The starting design is a nanobody set against a largely helical face of a DUF4180 domain-containing protein from Bdellovibrionales. Every structure here, and every gain, loss or tie, is estimated by computation rather than measured.

Target sequence: MATNIHEYNGKKIAEITGSGIIVGAVNDAMQIMMDQSYAGVRRVIFHKSNVVDDFFDLKTRLLGDLLQKAANYKIKIAFIGDFSTIDSKSLKAFITESNQGKQTFFTETVSAALTALTKP

Starting nanobody: QVQLQESGGGLVQAGGSLRLSCAASGTISEDSVMGWYRQAPGKEREFVATIMKDGETDYADSVKGRFTISRDNAKNTVYLQMNSLKPEDTAVYYCAVFDIDEDGPGYWGQGTQVTVSS

This is the structural model for those sequences.
């Protein structure tokens, strides 16, 4: 696992990179977010390929649990990956609604994630 | 400006207990989170536990069930009760305070050494 710090629009964003699954449970992401949050980095990018697929099945509640913990600490998250082929109607609706908000974003590129995470 | 002073570290045998304290001086915001981080030799500093002003807590998986964080708001003091200590708990423990409404680093203490012998 490697952490790439971006500076964009006066904010620091931590992009988590690596091979294989980095986030297999909610507390894996929480450890990463808390390690960054103390240093003032409260915007984190995870790649979909590093997150176990169960997070993107809303019935598991893994994503919901993670996002509630992130909200408690006012941490913003972007997931980067190919979300264009999702069959789940509920997940598509959740992604659409989340992308219109200010806390959680689903994008295909790092550039789009940086823009979304730093919008006013 | 916030200044943090940790105390309570020391040498303890595996299975033993220690209680760390950290007193904060200066003004602490109402949205502050207090917590503990640790750094073992050759490793990066890692999150151990946090406590919000309303008492909500979070713990690293490696310490859940063994460590308890608590906070005395009247004294601006945070505590870490460490039970069932293991050699892998050996580290410098740092007290931290940060405001979740602000971007930027929080405040660190100077650290207190905890050494757990087998």
């Amino acid at each position: 696992m490697a952490t790439n710090i971006h500076e964009y629009n006066g904010k620091k964003i931590a992009e988590i990179t690596g091979s294989g699954i980095i986030v297999g449970a909610v507390n894996d992401a929480m450890q990463i977010m808390m390690d960054q949050s103390y240093a003032g980095v409260r915007r984190v990018i995870f790649h979909k390929s590093n997150v176990v697929d169960d997070f993107f099945d809303l019935k598991t509640r893994l994503l919901g649990d993670l996002l509630q913990k992130a909200a408690n600490y006012k941490i913003k998250i972007a997931f980067i990956g190919d979300f264009s082929t999702i069959d789940s109607k509920s997940l598509k609706a959740f992604i659409t609604e989340s992308n219109q908000g200010k806390q959680t974003f689903f994008t295909e590129t790092v550039s789009a994630a940086l823009t979304a995470l730093t919008k006013p | 400006q916030v200044q943090l002073q940790e105390s309570g570290g020391g040498l303890v045998q595996a299975g033993g207990s220690l209680r760390l304290s950290c007193a904060a001086s200066g003004t602490i915001s109402e949205d502050s989170v207090m917590g503990w981080y640790r750094q073992a030799p050759g490793k990066e500093r890692e999150f151990v536990a946090t406590i919000m002003k309303d008492g909500e807590t979070d713990y690293a998986d490696s310490v859940k069930g063994r460590f308890t964080i608590s906070r005395d708001n009247a004294k601006n003091t945070v505590y870490l009760q460490m039970n069932s200590l293991k050699p892998e708990d050996t580290a410098v423990y740092y007290c931290a305070v940060f405001d979740i409404d602000e971007d930027g680093p929080g405040y660190w203490g100077q650290g207190t050494q905890v050494t757990v012998s087998s």

Numbering runs sequentially along each chain, with no antibody scheme. The binder's framework residues Y37 and F47 rest against the target helix carrying Q31, M34 and Y38. CDR2 meets another helix at K69, N72 and Y73. CDR3 lies over the target's Y38 and reaches a basic patch made of K11, R42, R43 and K74. Each step applies swaps to the baseline, the highest-ranked design up to that point, and all swaps are in the binder.

## Step 1: Positions 30, 31 and 102

E30D, D31N and E102S leave predicted binding about the same. Neither CDR1 position holds a lasting contact before or after. S102 loses the backbone hydrogen bond that E102 makes to the target's R42, but the binder's I100 forms one instead, which may compensate. The baseline stays.

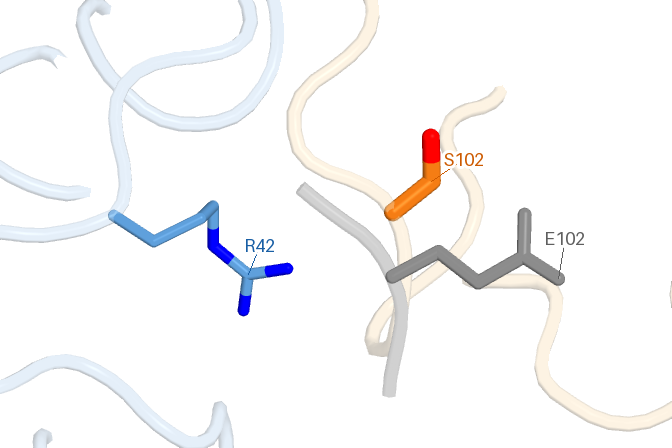
E102S is shown near the target's R42, with the old side chain gray, the new one orange and target residues blue. Dashes in these pictures mark polar contacts in a single prediction; a bond that most other predictions lack is treated as absent in the text.

## Step 2: Positions 102 and 104

With E102W and G104S, the design ranks worse. The tryptophan gives up the backbone bond to the target's R42 and lies against K74, I75 and K76, while S104 bonds to R42 through its backbone. The binder's A96 and F98 leave the target's Y38, so accommodating the large ring may disturb the rest of the loop. Both swaps are dropped.

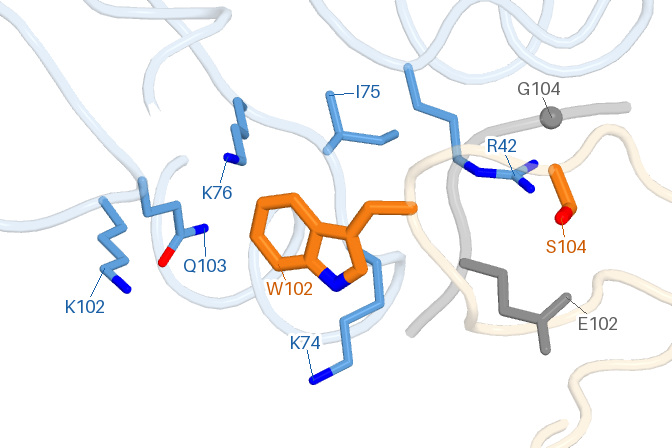
E102W and G104S appear near the target's R42, K74, I75 and K76, with the old binder laid onto the new pose.

## Step 3: Positions 33, 99 and 100

V33L, D99L and I100G make predicted binding far weaker. L33 still meets the target's Y73, and position 99 only grazes R42 either way. Glycine, however, removes the side chain that sits against the target's Y73 and K74, and the binder's D101 loses its salt bridge to K74. That missing bulk is a plausible cause, despite a new backbone bond from G100 to R42. The baseline is unchanged.

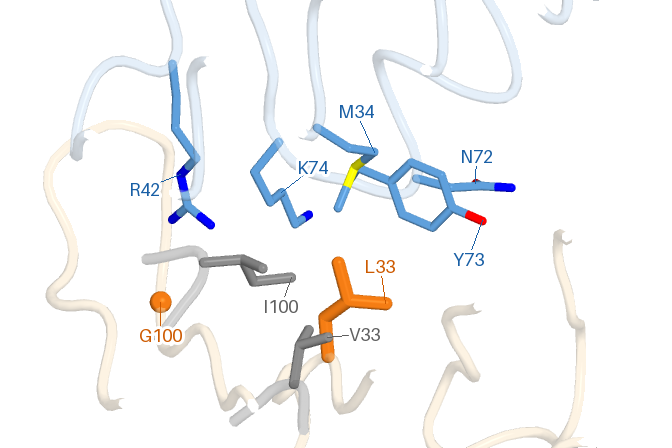
I100G and V33L are shown with the target's R42, Y73 and K74.

## Step 4: Positions 100 and 104

After I100E and G104N, the design is far less likely to bind, by the model. It has no reliable placement on the target, so its contacts cannot be read. Glutamate may be a poor substitute for isoleucine against the ring of the target's Y73, but the effect of N104 cannot be separated. Neither is kept.

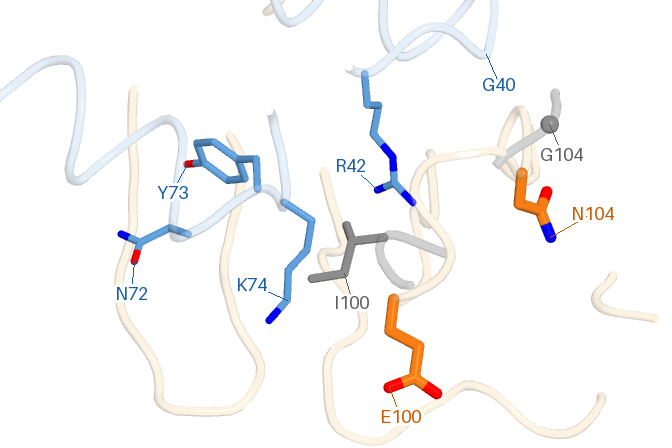
I100E and G104N are drawn with the target's G40, R42, Y73 and K74.

## Step 5: Positions 96, 100 and 102

A96F, I100L and E102L rank level with the baseline, which stays. Each preserves its predecessor's role: F96 touches the target's Y38, L100 covers Y73 and K74, and L102 bonds to R42. That bond uses the backbone, which probably explains why leucine can stand in for glutamate.

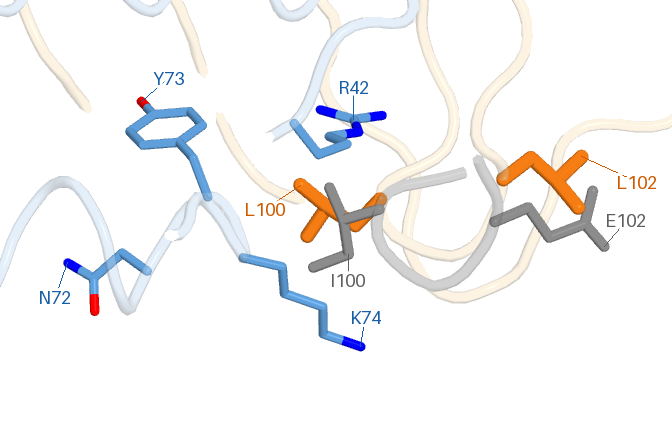
I100L and E102L are shown beside the target's R42, Y73 and K74.

## Step 6: Positions 103 and 107

Predicted binding is far weaker with D103S and Y107F. Position 107 has no persistent contact in either form. Serine cannot make the salt bridges that D103 forms with the target's K11 and R43, and the pose shifts, with the binder's Y37 and F98 leaving the target's Y38. The acid seems to anchor the loop. Both swaps are discarded.

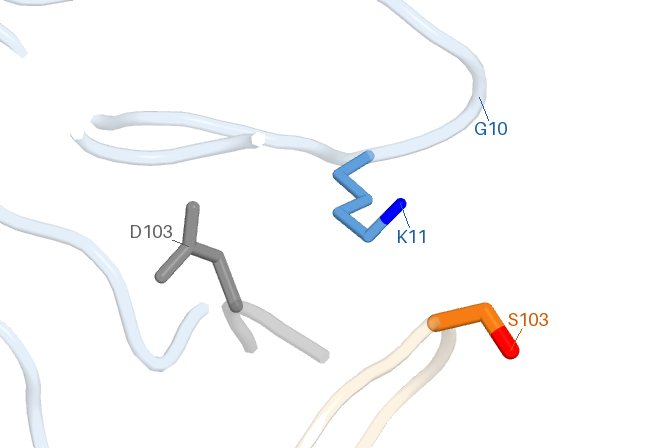
D103S appears near the target's G10 and K11, with the old binder superposed on the new pose.

## Step 7: Positions 96 and 106

The pair A96V and G106L ranks worse and is set aside. V96 loses alanine's contact with the target's Y38, and L106 loses glycine's backbone-to-backbone hydrogen bond to the same residue. Size alone is unlikely to be the trouble at position 96, since phenylalanine fits there in step 5. The base of CDR3 may simply sit less well with this combination.

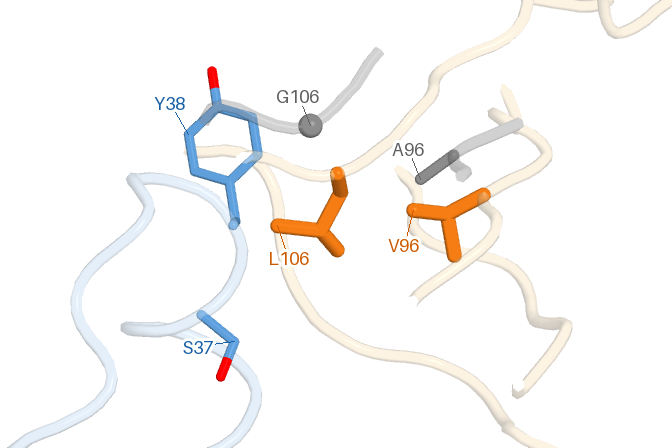
G106L and A96V are shown with the target's S37 and Y38.

## Step 8: Positions 104, 105 and 106

G104D, P105G and G106P leave the design far less likely to bind, by the model. The new residues only brush the target. Proline has no backbone NH to donate, and the hydrogen bond from position 106 to the target's Y38 disappears. The binder's F47 also loses hold of the target's Q31, suggesting that moving the proline unsettles more than the loop. The baseline holds.

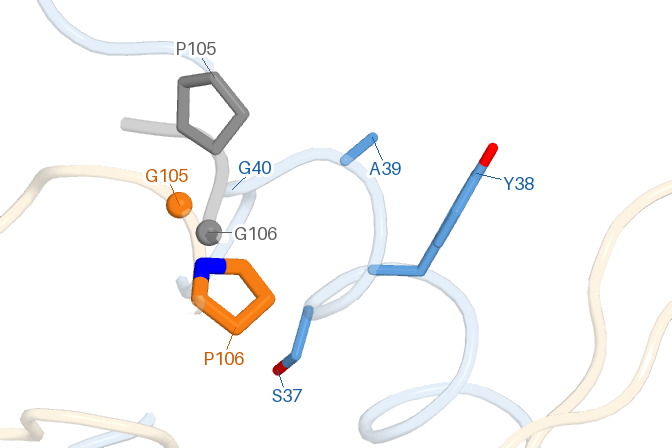
G106P and P105G are drawn beside the target's S37, Y38, A39 and G40.

## Step 9: Positions 59 and 106

With Y59N and G106Q, predicted binding is essentially unchanged, and the baseline stays. N59 keeps the backbone bond to the target's N27. Q106 trades glycine's bond to the target's Y38 for one to the backbone of S37, so a polar side chain may offer an alternative attachment. The binder's A96 and F98 leave Y38 here too, so that loss is not always costly.

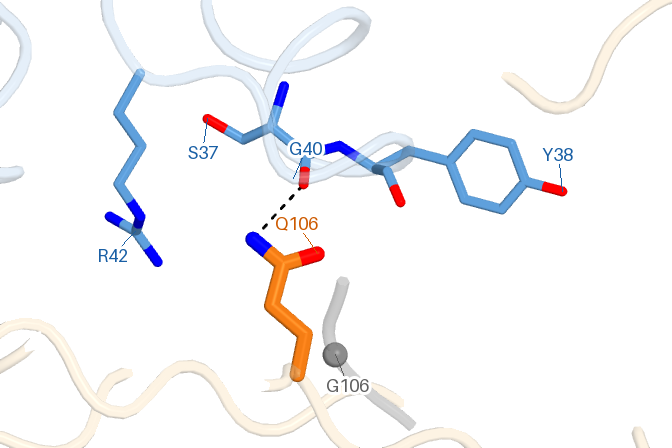
G106Q is shown with the target's S37, Y38, G40 and R42.

## Step 10: Positions 101, 104 and 106

Combining D101N, G104D and G106D gives a design that ranks far worse. N101 loses the salt bridge to the target's K74, and D104 finds no regular partner. D106 gains a salt bridge to R42 but gives up the backbone bond to Y38. Contacts from CDR2 to the target's N72 and Y73 also fall away, so the new charge pair apparently cannot offset the wider losses. None is retained.

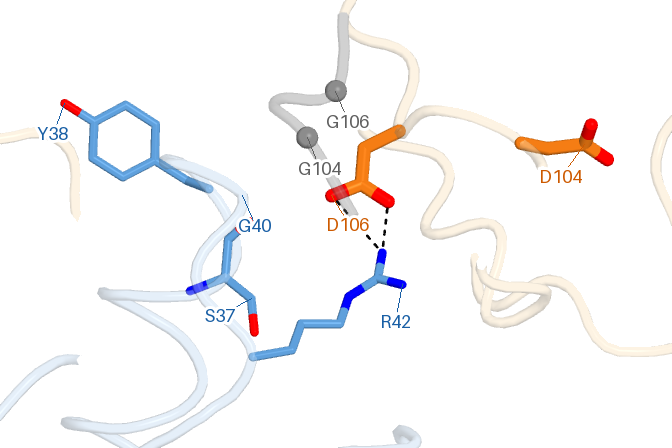
G106D and G104D appear with the target's S37, Y38, G40 and R42.

## Step 11: Positions 98, 103 and 104

F98L, D103P and G104A weaken predicted binding. L98 still reaches the target's Y38 and adds S37, while position 104 remains at the fringe. Proline removes the salt bridges to the target's K11 and R43. As in step 6, losing this acid is a likely contributor, and the baseline stands.

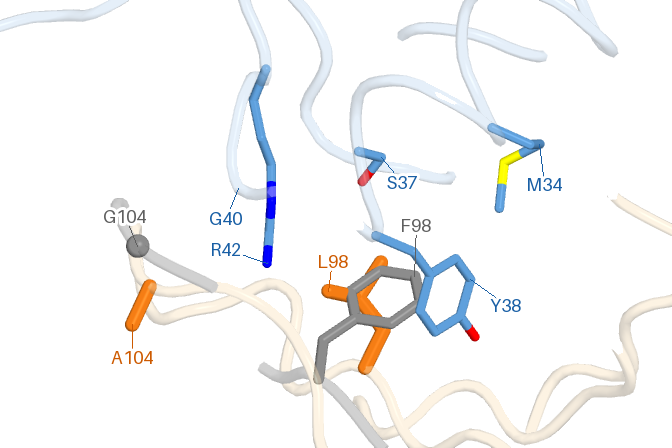
F98L and G104A are shown near the target's S37, Y38, G40 and R42.

## Step 12: Positions 103 and 104

With D103E and G104E, the design ranks better. E103 keeps the salt bridges to the target's K11 and R43, and its longer side chain also lies against R42. E104 only skims G40, though its charge may suit the basic surroundings. Elsewhere, the binder's G35 gains a backbone bond to the target's Y38, and the binder's Y37 bonds to the target's D35. Neither swap can take sole credit, and both enter the new baseline.

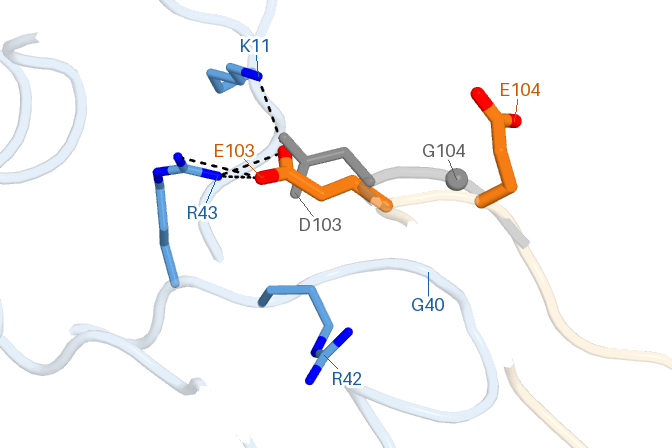
D103E and G104E are drawn with the target's K11, G40, R42 and R43.

## Step 13: Positions 97, 102 and 105

V97I, E102W and P105A make binding less likely, by the model. Position 97 loses a faint contact with the target's Y38, and A105 meets A39 much as proline does. Tryptophan again forfeits the backbone bond to R42, while the binder's G35 and T50 lose hydrogen bonds to Y38. Position 102 may tolerate leucine but not so large a ring. The swaps are dropped.

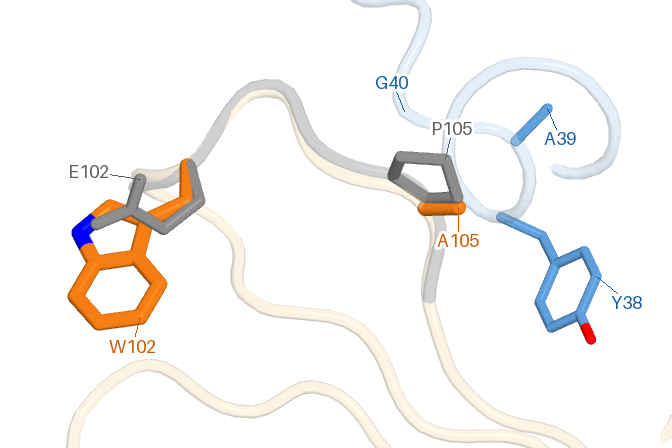
P105A and E102W are shown with the target's Y38, A39 and G40.

## Step 14: Positions 58 and 105

Predicted binding is far weaker after D58W and P105I. Tryptophan reaches the target's N27, M30 and M34, but abandons aspartate's salt bridge to K69 and hydrogen bond to Y73. I105 loses contact with the target's A39. Added hydrophobic surface seems a poor exchange for matched polar partners, although either swap could contribute. The baseline remains.

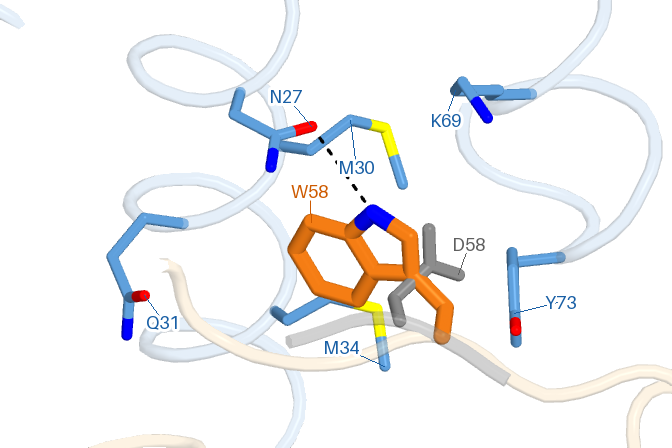
D58W appears among the target's N27, M30, M34, K69 and Y73.

## Step 15: Positions 31, 52 and 57

D31N, M52L and T57A strengthen predicted binding, and all are carried forward. Positions 31 and 57 make no sustained contact, and L52 rests against the target's Y73 as methionine does. Nearby, the binder's E56 gains a salt bridge to the target's K69, and T50 settles against Y38. CDR2 may be better seated, but the contacts do not reveal which swap is responsible.

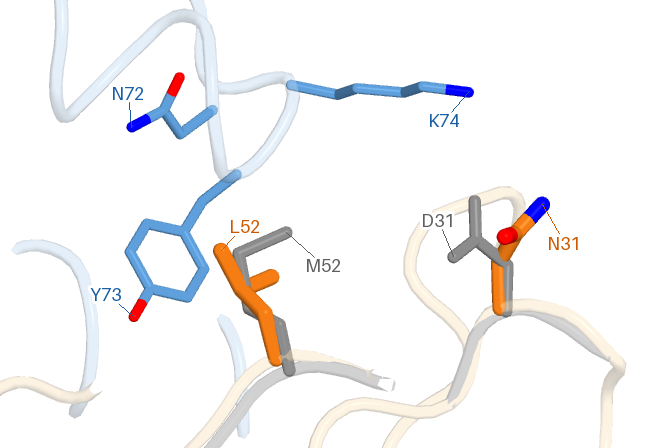
M52L and D31N are shown with the target's N72, Y73 and K74.

## Step 16: Positions 58, 98 and 100

The design carrying D58T, F98L and I100L ranks worse and is not adopted. T58 keeps the hydrogen bond to the target's Y73 but cannot form the salt bridge to K69. L98 loses contact with the target's R42, and L100 with K74. Since L100 is tolerated in step 5, suspicion falls more on the lost charge and the lost aromatic ring.

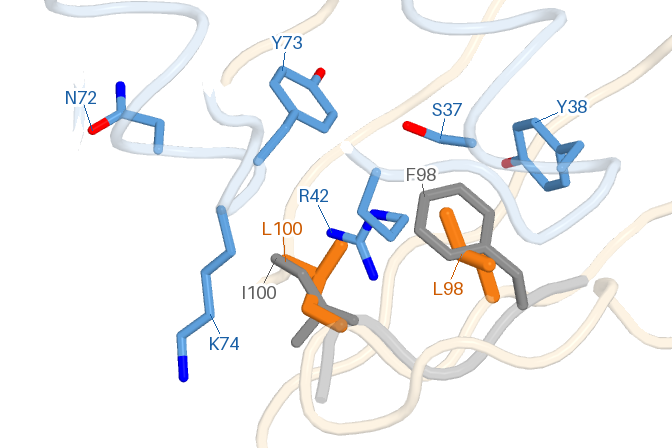
I100L and F98L are drawn near the target's Y38, R42, Y73 and K74.

## Step 17: Positions 53, 56 and 103

K53Y, E56D and E103D produce no clear change in predicted binding, so the baseline stays. Position 53 remains off the interface. The shorter D56 loses its bonds to the target's K69 and N72, at little apparent cost. D103 keeps the salt bridges to the target's K11 and R43, suggesting that charge matters more than length there.

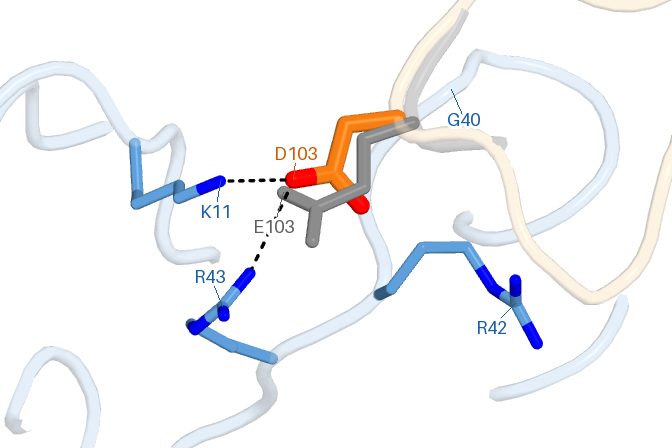
E103D is shown with the target's K11, G40, R42 and R43.

## The resulting design

The best design is the baseline from step 15, carrying D31N, M52L, T57A, D103E and G104E. It ranks far better than the start, and its interface is predicted with confidence.

Final sequence: QVQLQESGGGLVQAGGSLRLSCAASGTISENSVMGWYRQAPGKEREFVATILKDGEADYADSVKGRFTISRDNAKNTVYLQMNSLKPEDTAVYYCAVFDIDEEEPGYWGQGTQVTVSS

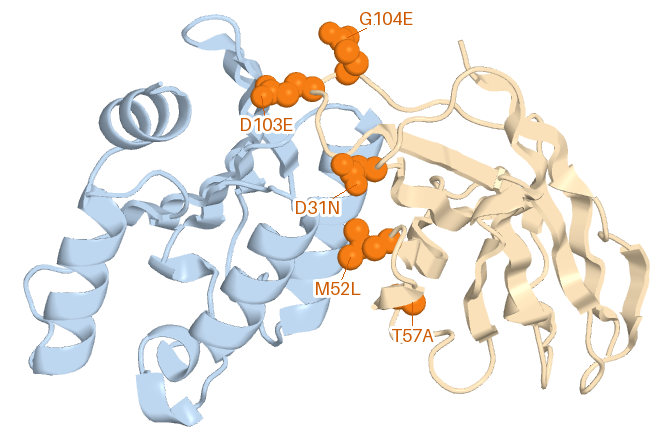
The whole final complex shows the target in pale blue, the binder in pale orange and side chains that differ from the start as orange spheres.

## What the target wants

The predictions favor a binder that surrounds the target's exposed tyrosines and supplies acids to nearby basic residues. The target's Y38 is held by the binder's Y37, T50, A96 and F98, with backbone bonds from M34, G35 and G106. The target's Y73 takes nonpolar side chains at binder positions 33, 52 and 100, while framework F47 covers the target's Q31 and M34.

The clearest preference is for aspartate or glutamate at binder position 103, facing the target's K11 and R43. The predictions also favor keeping the binder's D58 opposite K69, D101 opposite K74, and the loop residues F98 and P105. Position 106 does best with glycine, though glutamine appears tolerable. Glutamate at 104 belongs to the best design, but aspartate there appears only in much lower-ranked ones.

Because the swaps come in groups, the cautions are inferences. The predictions argue against removing those anchoring acids, putting glycine or glutamate at 100, placing tryptophan at 58 or 102, and using leucine, proline or aspartate at 106.